The starting design was a 116-residue nanobody modelled against the putative HTH-type transcriptional regulator YgaV. All structures and binding outcomes described here were computed, and none came from an assay.

Target sequence: MSSMPQAEQLIEEPIDLDRVSRALQAMAHPLRLKILCMLGEAEEIHVQGIVNLVGSTQSNISQHLSSMREKGVLISRREANHIYYRISDRRTVDLIAMFRDVFCGFAD

Starting design, numbered sequentially along the chain: QLQLVESGGGLVQAGGSMRLSCAASGSIRDRIMGWHRQAPGKQRELVAAIFKYFTNYDDSVKGRFTISRDNTKNTVYLQMNSLKVEDTAVYYCARSRPNYGEPDYWGQGTQVTVSS

Co-folded model of the target and the binder:
């Protein structure tokens, strides 16, 4: 007589530790954290808007944005001659909301 | 059509202070607001920008200038302290959408002249 400890106990999908680790490494930089906080407020920002609000060179900002995109933290879209960035994943958005509450002091 | 009207410019002695205001005819709440300046014979340059609680400053004014905003009055301010002759320029208020690369509205400008 077989026990029926049914498949109702869902097998959790394995955590992709490599992907999580790469995302955390991509965010562990003061400039990137500022960018991420801004993207949490605006949802989507043109690259020039990021440059204007962060105060680094466009080349340096582009390198940070490309690195975060490569590691899956950001996605971009191109519309004509303009490039826009936003946070790609709900988990990252939630994490940034916590950072904004603690680090940046954003109370509505 | 949105209008941006700057005020508060004029003549000031080096070392002095001045506050510029930019009144918008519409909401600035979800917009990037900025102060730009253009000295004679030079290109217009970003001086300070604000988006919600984020601010940024050109290195030449950091520590001396403060940008702020009042969303209920749709007004942006630039407090300028420890003014130098090099700060002499026409100062322009600008508004940008976060998802757009260039300002979509400019003010007419206000002259700031710093005398030695």
């Amino acid at each position: 007589m077989s026990s029926m400890p049914q498949a109702e106990q869902l097998i959790e999908e394995p955590i992709d530790l490599d992907r999580v680790s790469r995302a955390l490494q991509a965010m562990a930089h003061p400039l990137r954290l500022k960018i991420l906080c801004m993207l949490g407020e605006a949802e989507e920002i043109h690259v020039q808007g990021i440059v204007n609000l962060v105060g680094s060179t466009q080349s340096n900002i582009s390198q940070h944005l490309s690195s975060m995109r490569e590691k899956g933290v950001l996605i971009s879209r191109r519309e004509a001659n303009h490039i826009y960035y936003r946070i790609s994943d709900r988990r990252t958005v939630d994490l940034i909301a916590m950072f904004r509450d603690v680090f940046c002091g954003f109370a509505d | 059509q949105l209008q941006l009207v700057e005020s508060g410019g004029g003549l000031v002695q080096a070392g002095g202070s001045m506050r510029l205001s930019c009144a918008a005819s519409g909401s600035i709440r979800d917009r990037i607001m900025g102060w730009h300046r253009q000295a004679p014979g030079k290109q217009r340059e970003l001086v300070a920008a604000i988006f919600k609680y984020f601010t940024n400053y050109d290195d030449s004014v950091k520590g001396r200038f403060t940008i702020s905003r009042d969303n209920t009055k749709n007004t942006v301010y630039l407090q300028m302290n420890s003014l130098k002759v090099e700060d002499t320029a026409v100062y322009y208020c600008a508004r940008s959408r976060p998802n757009y690369g260039e300002p979509d509205y400019w003010g007419q400008g206000t002259q700031v002249t710093v005398s030695s």

The binder's CDR2 lay against a largely helical surface, with Phe51, Lys52, Phe54 and Asn56 covering target residues around Met38, Glu41 and Leu53. Binder Ile32 in CDR1 and Leu46 in the framework met target Leu53 and Asn52, respectively, while CDR3 reached target Ala42, His46 and Tyr84. This design was the first running best.

## Candidate 1

Asn56Val and Pro98Thr were made together. Binder Asn56 had hydrogen-bonded to the target's Asn52 backbone and touched Leu53 and Val54, while Pro98 in CDR3 had touched target Ala42 and shared a backbone hydrogen bond with His46. After both replacements, the binder was predicted to bind far more loosely. No reliable pose emerged, and the loss could not be apportioned between them.

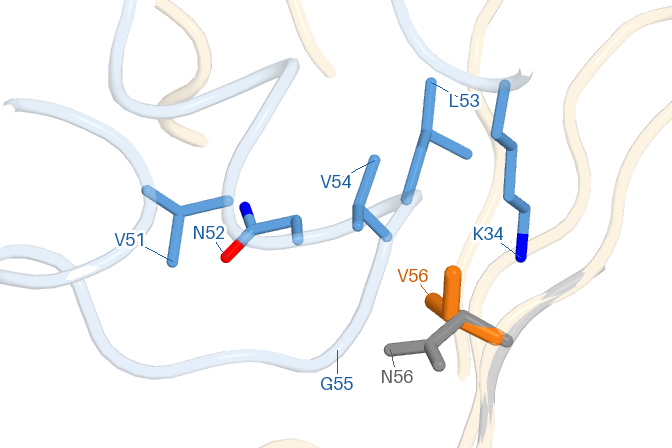
Asn56Val overlaid on the earlier pose, with the old side chain gray, the new one orange, and target residues including Asn52, Leu53 and Val54 blue. In every panel, a dashed line is a polar contact in that particular model; only those that persist from model to model count as bonds in the text.

## Candidate 2

Phe54Lys replaced a CDR2 ring that rested on target Cys37, Met38 and Glu41. The change seemed to hurt predicted binding badly. The binder could not be placed with confidence, but a charged amine is probably a poor partner for cysteine and methionine, even with a glutamate nearby.

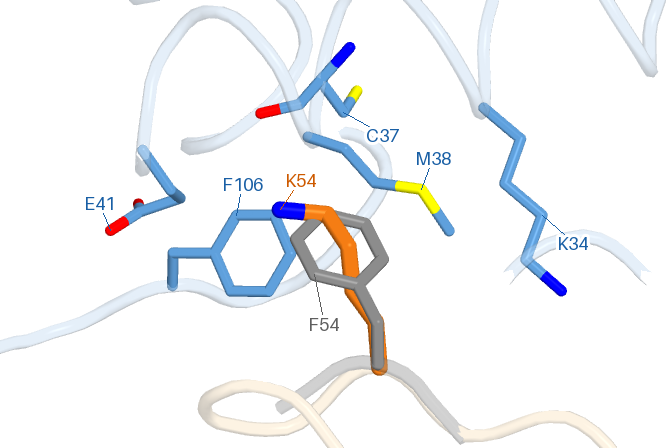
Phe54Lys overlaid on the earlier pose, near target Cys37, Met38 and Glu41.

## Candidate 3

Ile32Tyr altered the CDR1 contact with target Leu53. If tested, this candidate would be expected to fall behind the running best. Its pose was uncertain, and the larger ring may not have fitted beside the leucine.

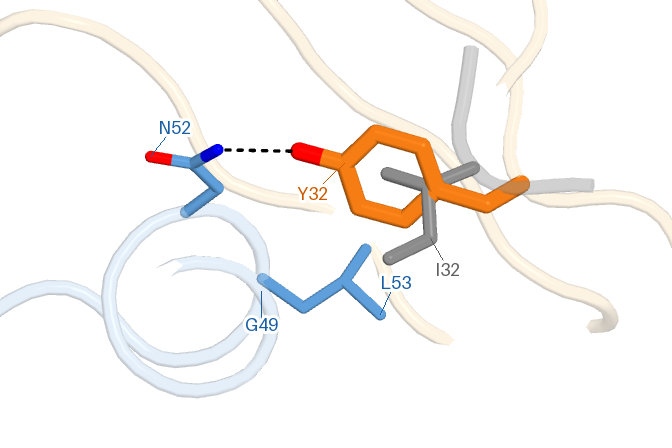
Ile32Tyr with target Gly49, Asn52 and Leu53.

## Candidate 4

Pro98Ala removed the CDR3 ring beside target Ala42 and His46. After this replacement, predicted binding was looser, with no dependable pose. Alanine can still form backbone hydrogen bonds, so proline's contribution may have been packing and loop stiffness.

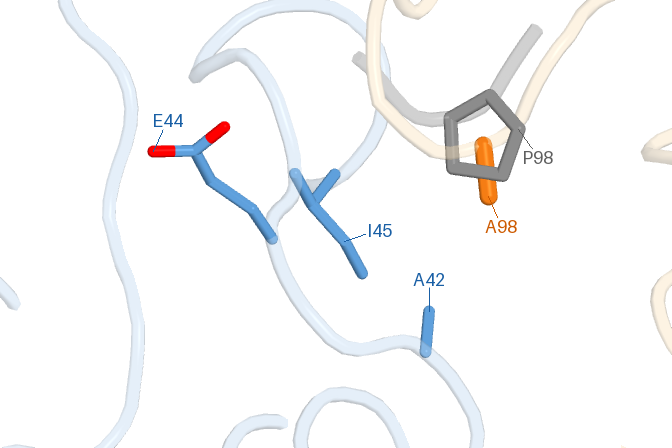
Pro98Ala with target Ala42, Glu44 and Ile45.

## Candidate 5

Asn56Tyr replaced the small amide bonded to the target's Asn52 backbone. The change appeared to hurt modelled binding greatly. The new contacts were unresolved, but tyrosine probably could not reproduce that close hydrogen bond.

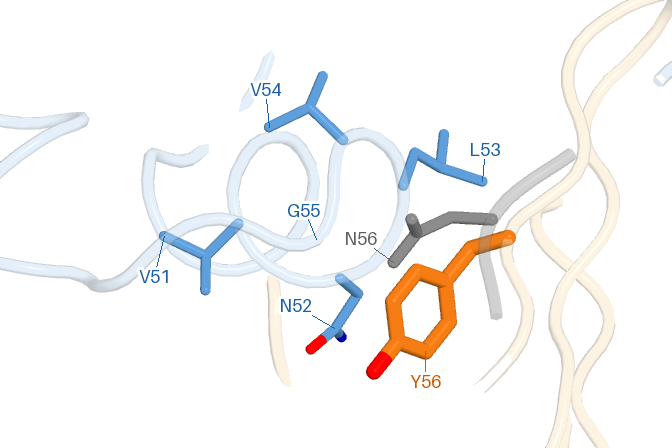
Asn56Tyr with target Asn52, Leu53 and Val54.

## Candidate 6

Phe51Leu changed the CDR2 residue lying against target Glu41, Ala42 and Leu53. In a test, it would be expected to trail the running best by a wide margin. No trustworthy pose was found. Leucine is hydrophobic too, but may have lacked the flat surface needed to span these residues.

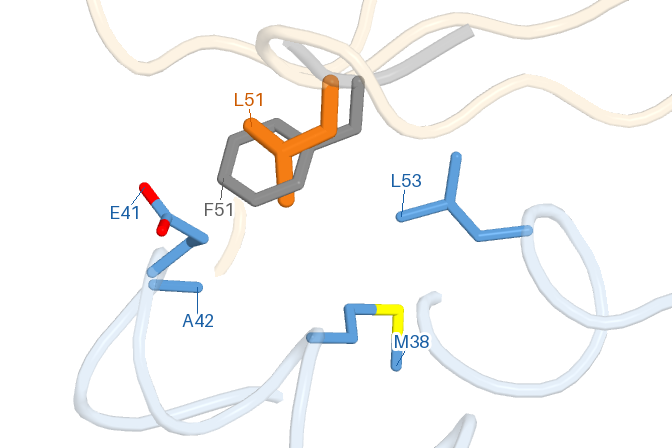
Phe51Leu with target Met38, Glu41, Ala42 and Leu53.

## Candidate 7

Pro98Leu and Asn99Tyr changed adjacent CDR3 residues, the first contacting target Ala42 and His46 and the second Tyr84. After the pair, computed binding was much weaker, and the binder's placement was unclear. Added bulk and lost rigidity may have disturbed the loop, although neither replacement was isolated.

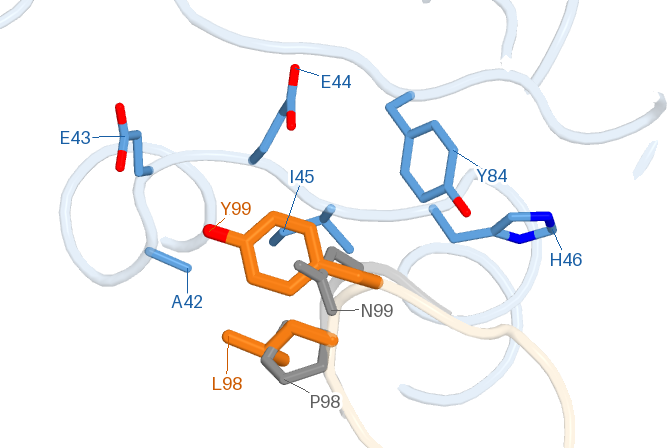
Pro98Leu and Asn99Tyr with target Ala42, Glu44, His46 and Tyr84.

## Candidate 8

Phe51Val put a small branched side chain where the ring had met target Glu41, Ala42 and Leu53. The change seemed to damage predicted binding severely. As with leucine, no reliable pose resulted, suggesting that smaller aliphatic groups could not fill this site.

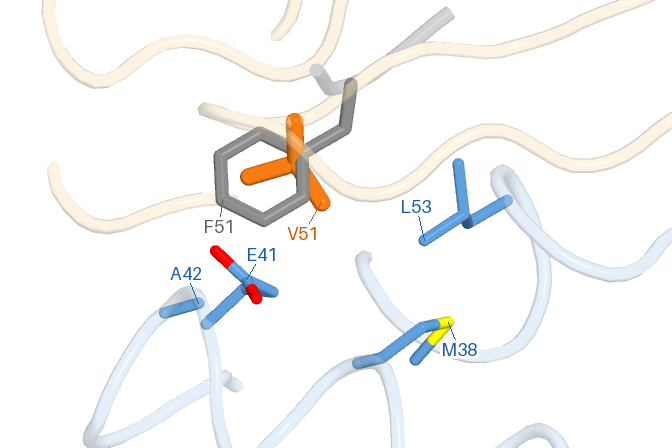
Phe51Val with target Met38, Glu41, Ala42 and Leu53.

## Candidate 9

Gly101Pro replaced a CDR3 glycine that only grazed target His46 and Gln48. If tested, it would be expected to finish far ahead of the running best, and it was carried forward. The proline packed against target His46 and His82. Binder Phe54, Pro98 and Asn99 also gained contacts with target Lys34, Ile45 and Glu44, respectively. The ring probably supplied packing surface while holding a flexible loop in a suitable shape.

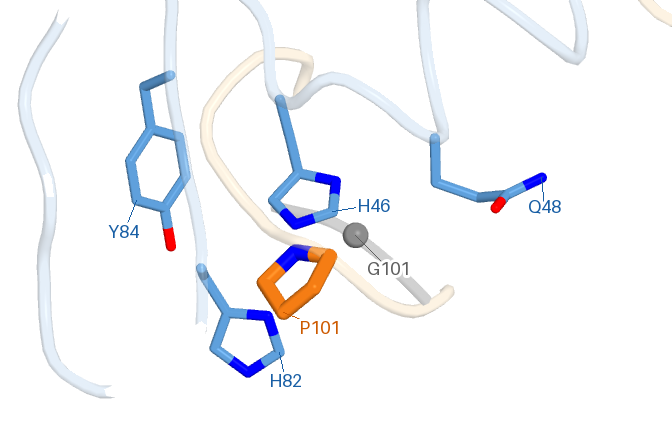
Gly101Pro with target His46, Gln48, His82 and Tyr84.

## Candidate 10

Asn99Phe replaced the amide that now lay against target Glu44. Afterwards, the binder was predicted to hold far more loosely, and its pose was uncertain. A large nonpolar ring may be ill suited to this acidic neighbour.

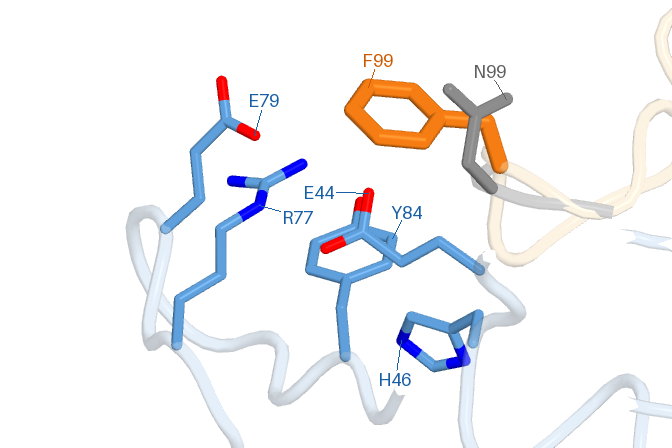
Asn99Phe with target Glu44, His46, Arg77 and Tyr84.

## Candidate 11

Ile32Thr and Asn99Glu changed residues touching target Leu53 and Glu44, respectively. Together they seemed to hurt computed binding greatly. Binder Thr32 still met Leu53, while Glu99 exchanged the Glu44 contact for a backbone hydrogen bond to target Tyr84. Charge repulsion at position 99, poorer hydrophobic packing at 32, or both could have been responsible.

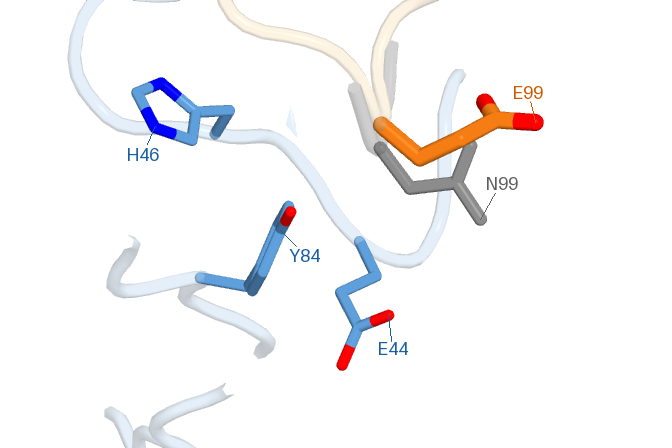
Asn99Glu with target Glu44, His46 and Tyr84.

## Candidate 12

Arg31Tyr and Thr55Asn were combined. Arg31 in CDR1 had no persistent target contact, and Thr55 in CDR2 only brushed target Lys34 and Leu53. In a test, the pair would be expected to beat the running best, and both were kept. Tyr31 likewise made no lasting contact, Asn55 brushed only Leu53, and binder Asn56 lost its packing against target Asn52. These contacts did not explain the gain.

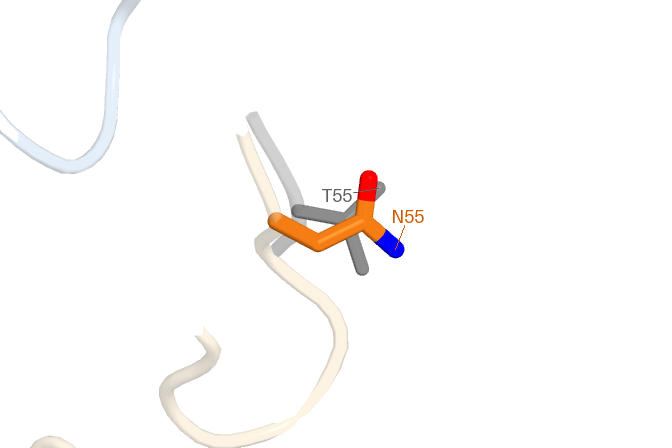
Thr55Asn, with no target residue near enough to be drawn.

## Candidate 13

Asn99Leu put a hydrocarbon side chain in place of the amide beside target Glu44. After the replacement, modelled binding was much looser. Leu99 touched target Glu44 and Tyr84, making a backbone hydrogen bond to the latter. Binder Asn56 and Pro101 gained contacts with target Val54 and Gln48, but Pro98 lost target Ile45. The added contacts may not have compensated for a shifted loop or the missing polar group.

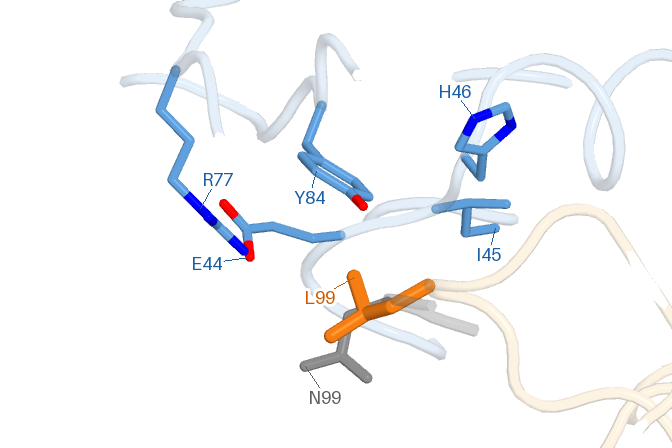
Asn99Leu with target Glu44, Ile45 and Tyr84.

## Candidate 14

Tyr100Phe removed the hydroxyl from a CDR3 ring in marginal contact with target His46 and Tyr84. The change seemed to do essentially nothing to predicted binding and was not kept. Phenylalanine made the same light contacts, suggesting that the hydroxyl contributed little.

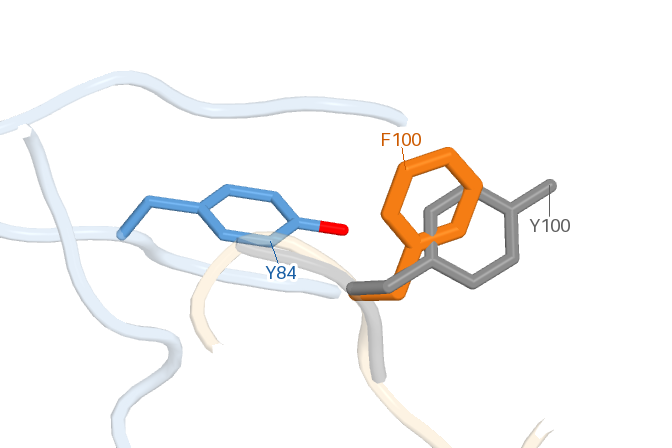
Tyr100Phe with target Tyr84.

## Candidate 15

Ala49Val enlarged a CDR2 side chain that scarcely reached target Asn52 and Leu53. If tested, it would be expected to come out ahead, and it became the running best. Valine packed against both residues, probably filling a gap beside the helix with its extra methyl groups.

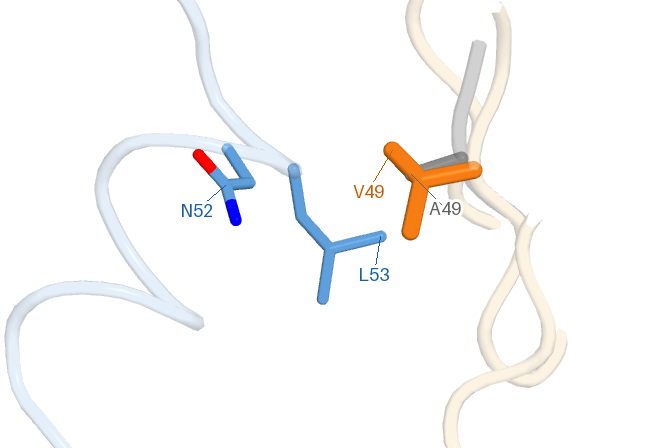
Ala49Val with target Asn52 and Leu53.

## Candidate 16

Asn99Gln lengthened the side chain touching target Glu44 by one methylene. After this replacement, predicted binding was far weaker. Gln99 rested on target Tyr84 instead, binder Phe51 lost contact with target Met38, and binder Tyr53 gained a hydrogen bond to target Arg100. Because the amide was retained, polarity alone appeared insufficient, and asparagine's length probably mattered too.

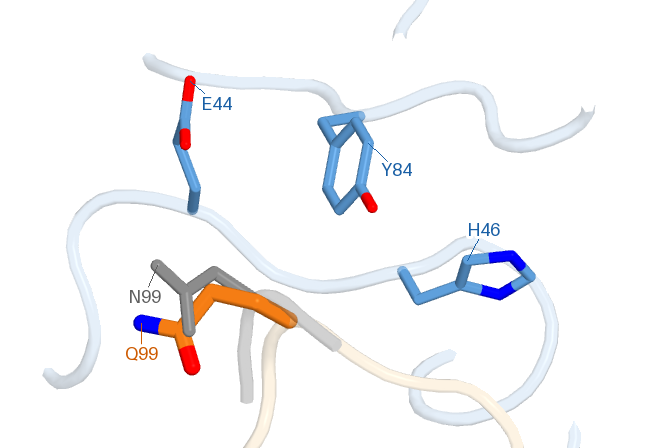
Asn99Gln with target Glu44, His46 and Tyr84.

## Candidate 17

Val49Ile extended the side chain seated against target Asn52 and Leu53. The change appeared to leave computed binding about the same, so valine stayed. Isoleucine kept both contacts, and binder Tyr53 gained a hydrogen bond to target Glu41. Valine had presumably already filled the useful space.

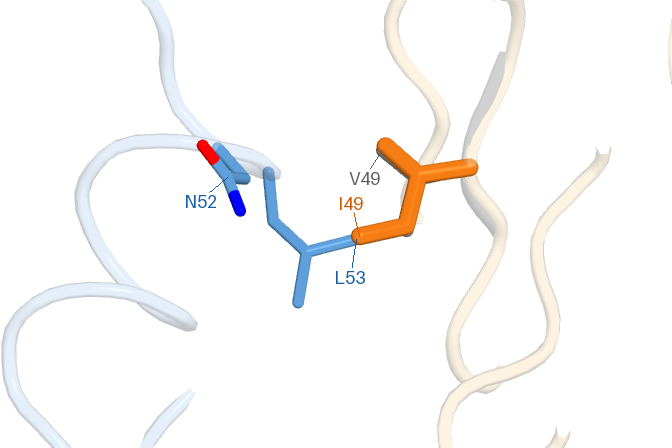
Val49Ile with target Asn52 and Leu53.

## Overall best design and target preferences

The overall best was candidate 15, which carried Arg31Tyr, Ala49Val, Thr55Asn and Gly101Pro. It had a confidently modelled interface and was predicted to bind far better than the starting design.

Final sequence: QLQLVESGGGLVQAGGSMRLSCAASGSIRDYIMGWHRQAPGKQRELVAVIFKYFNNYDDSVKGRFTISRDNTKNTVYLQMNSLKVEDTAVYYCARSRPNYPEPDYWGQGTQVTVSS

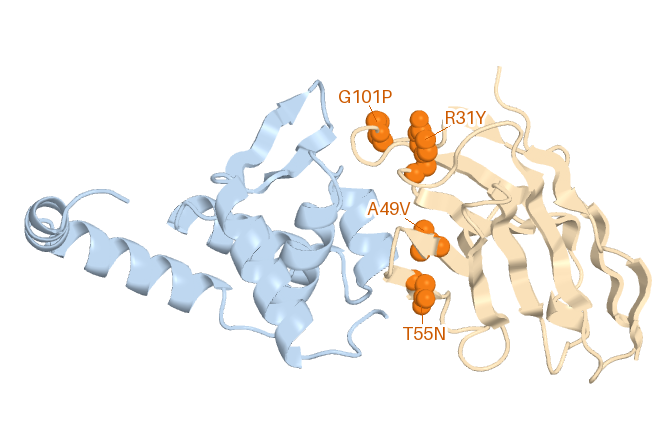
The whole final complex, with the target pale blue, the binder pale orange, and side chains that differ from the start as orange spheres.

On the target's helical surface, the predictions favored aromatic binder residues, with Phe51 spanning target Met38, Glu41, Ala42 and Leu53, and Phe54 covering Lys34, Cys37 and Met38. Around target Asn52 and Leu53, they favored binder Ile32, valine or isoleucine at 49, and Asn56 to bond with the backbone. In CDR3 they favored prolines at 98 and 101 beside target His46, and asparagine at 99 beside Glu44, while position 100 accepted tyrosine or phenylalanine. Binder Tyr31 and Asn55 were supported only as a pair.

The predictions argued against smaller aliphatic residues at 51, lysine at 54, tyrosine at 32 or 56, loss of the proline at 98, and longer or nonpolar side chains at 99.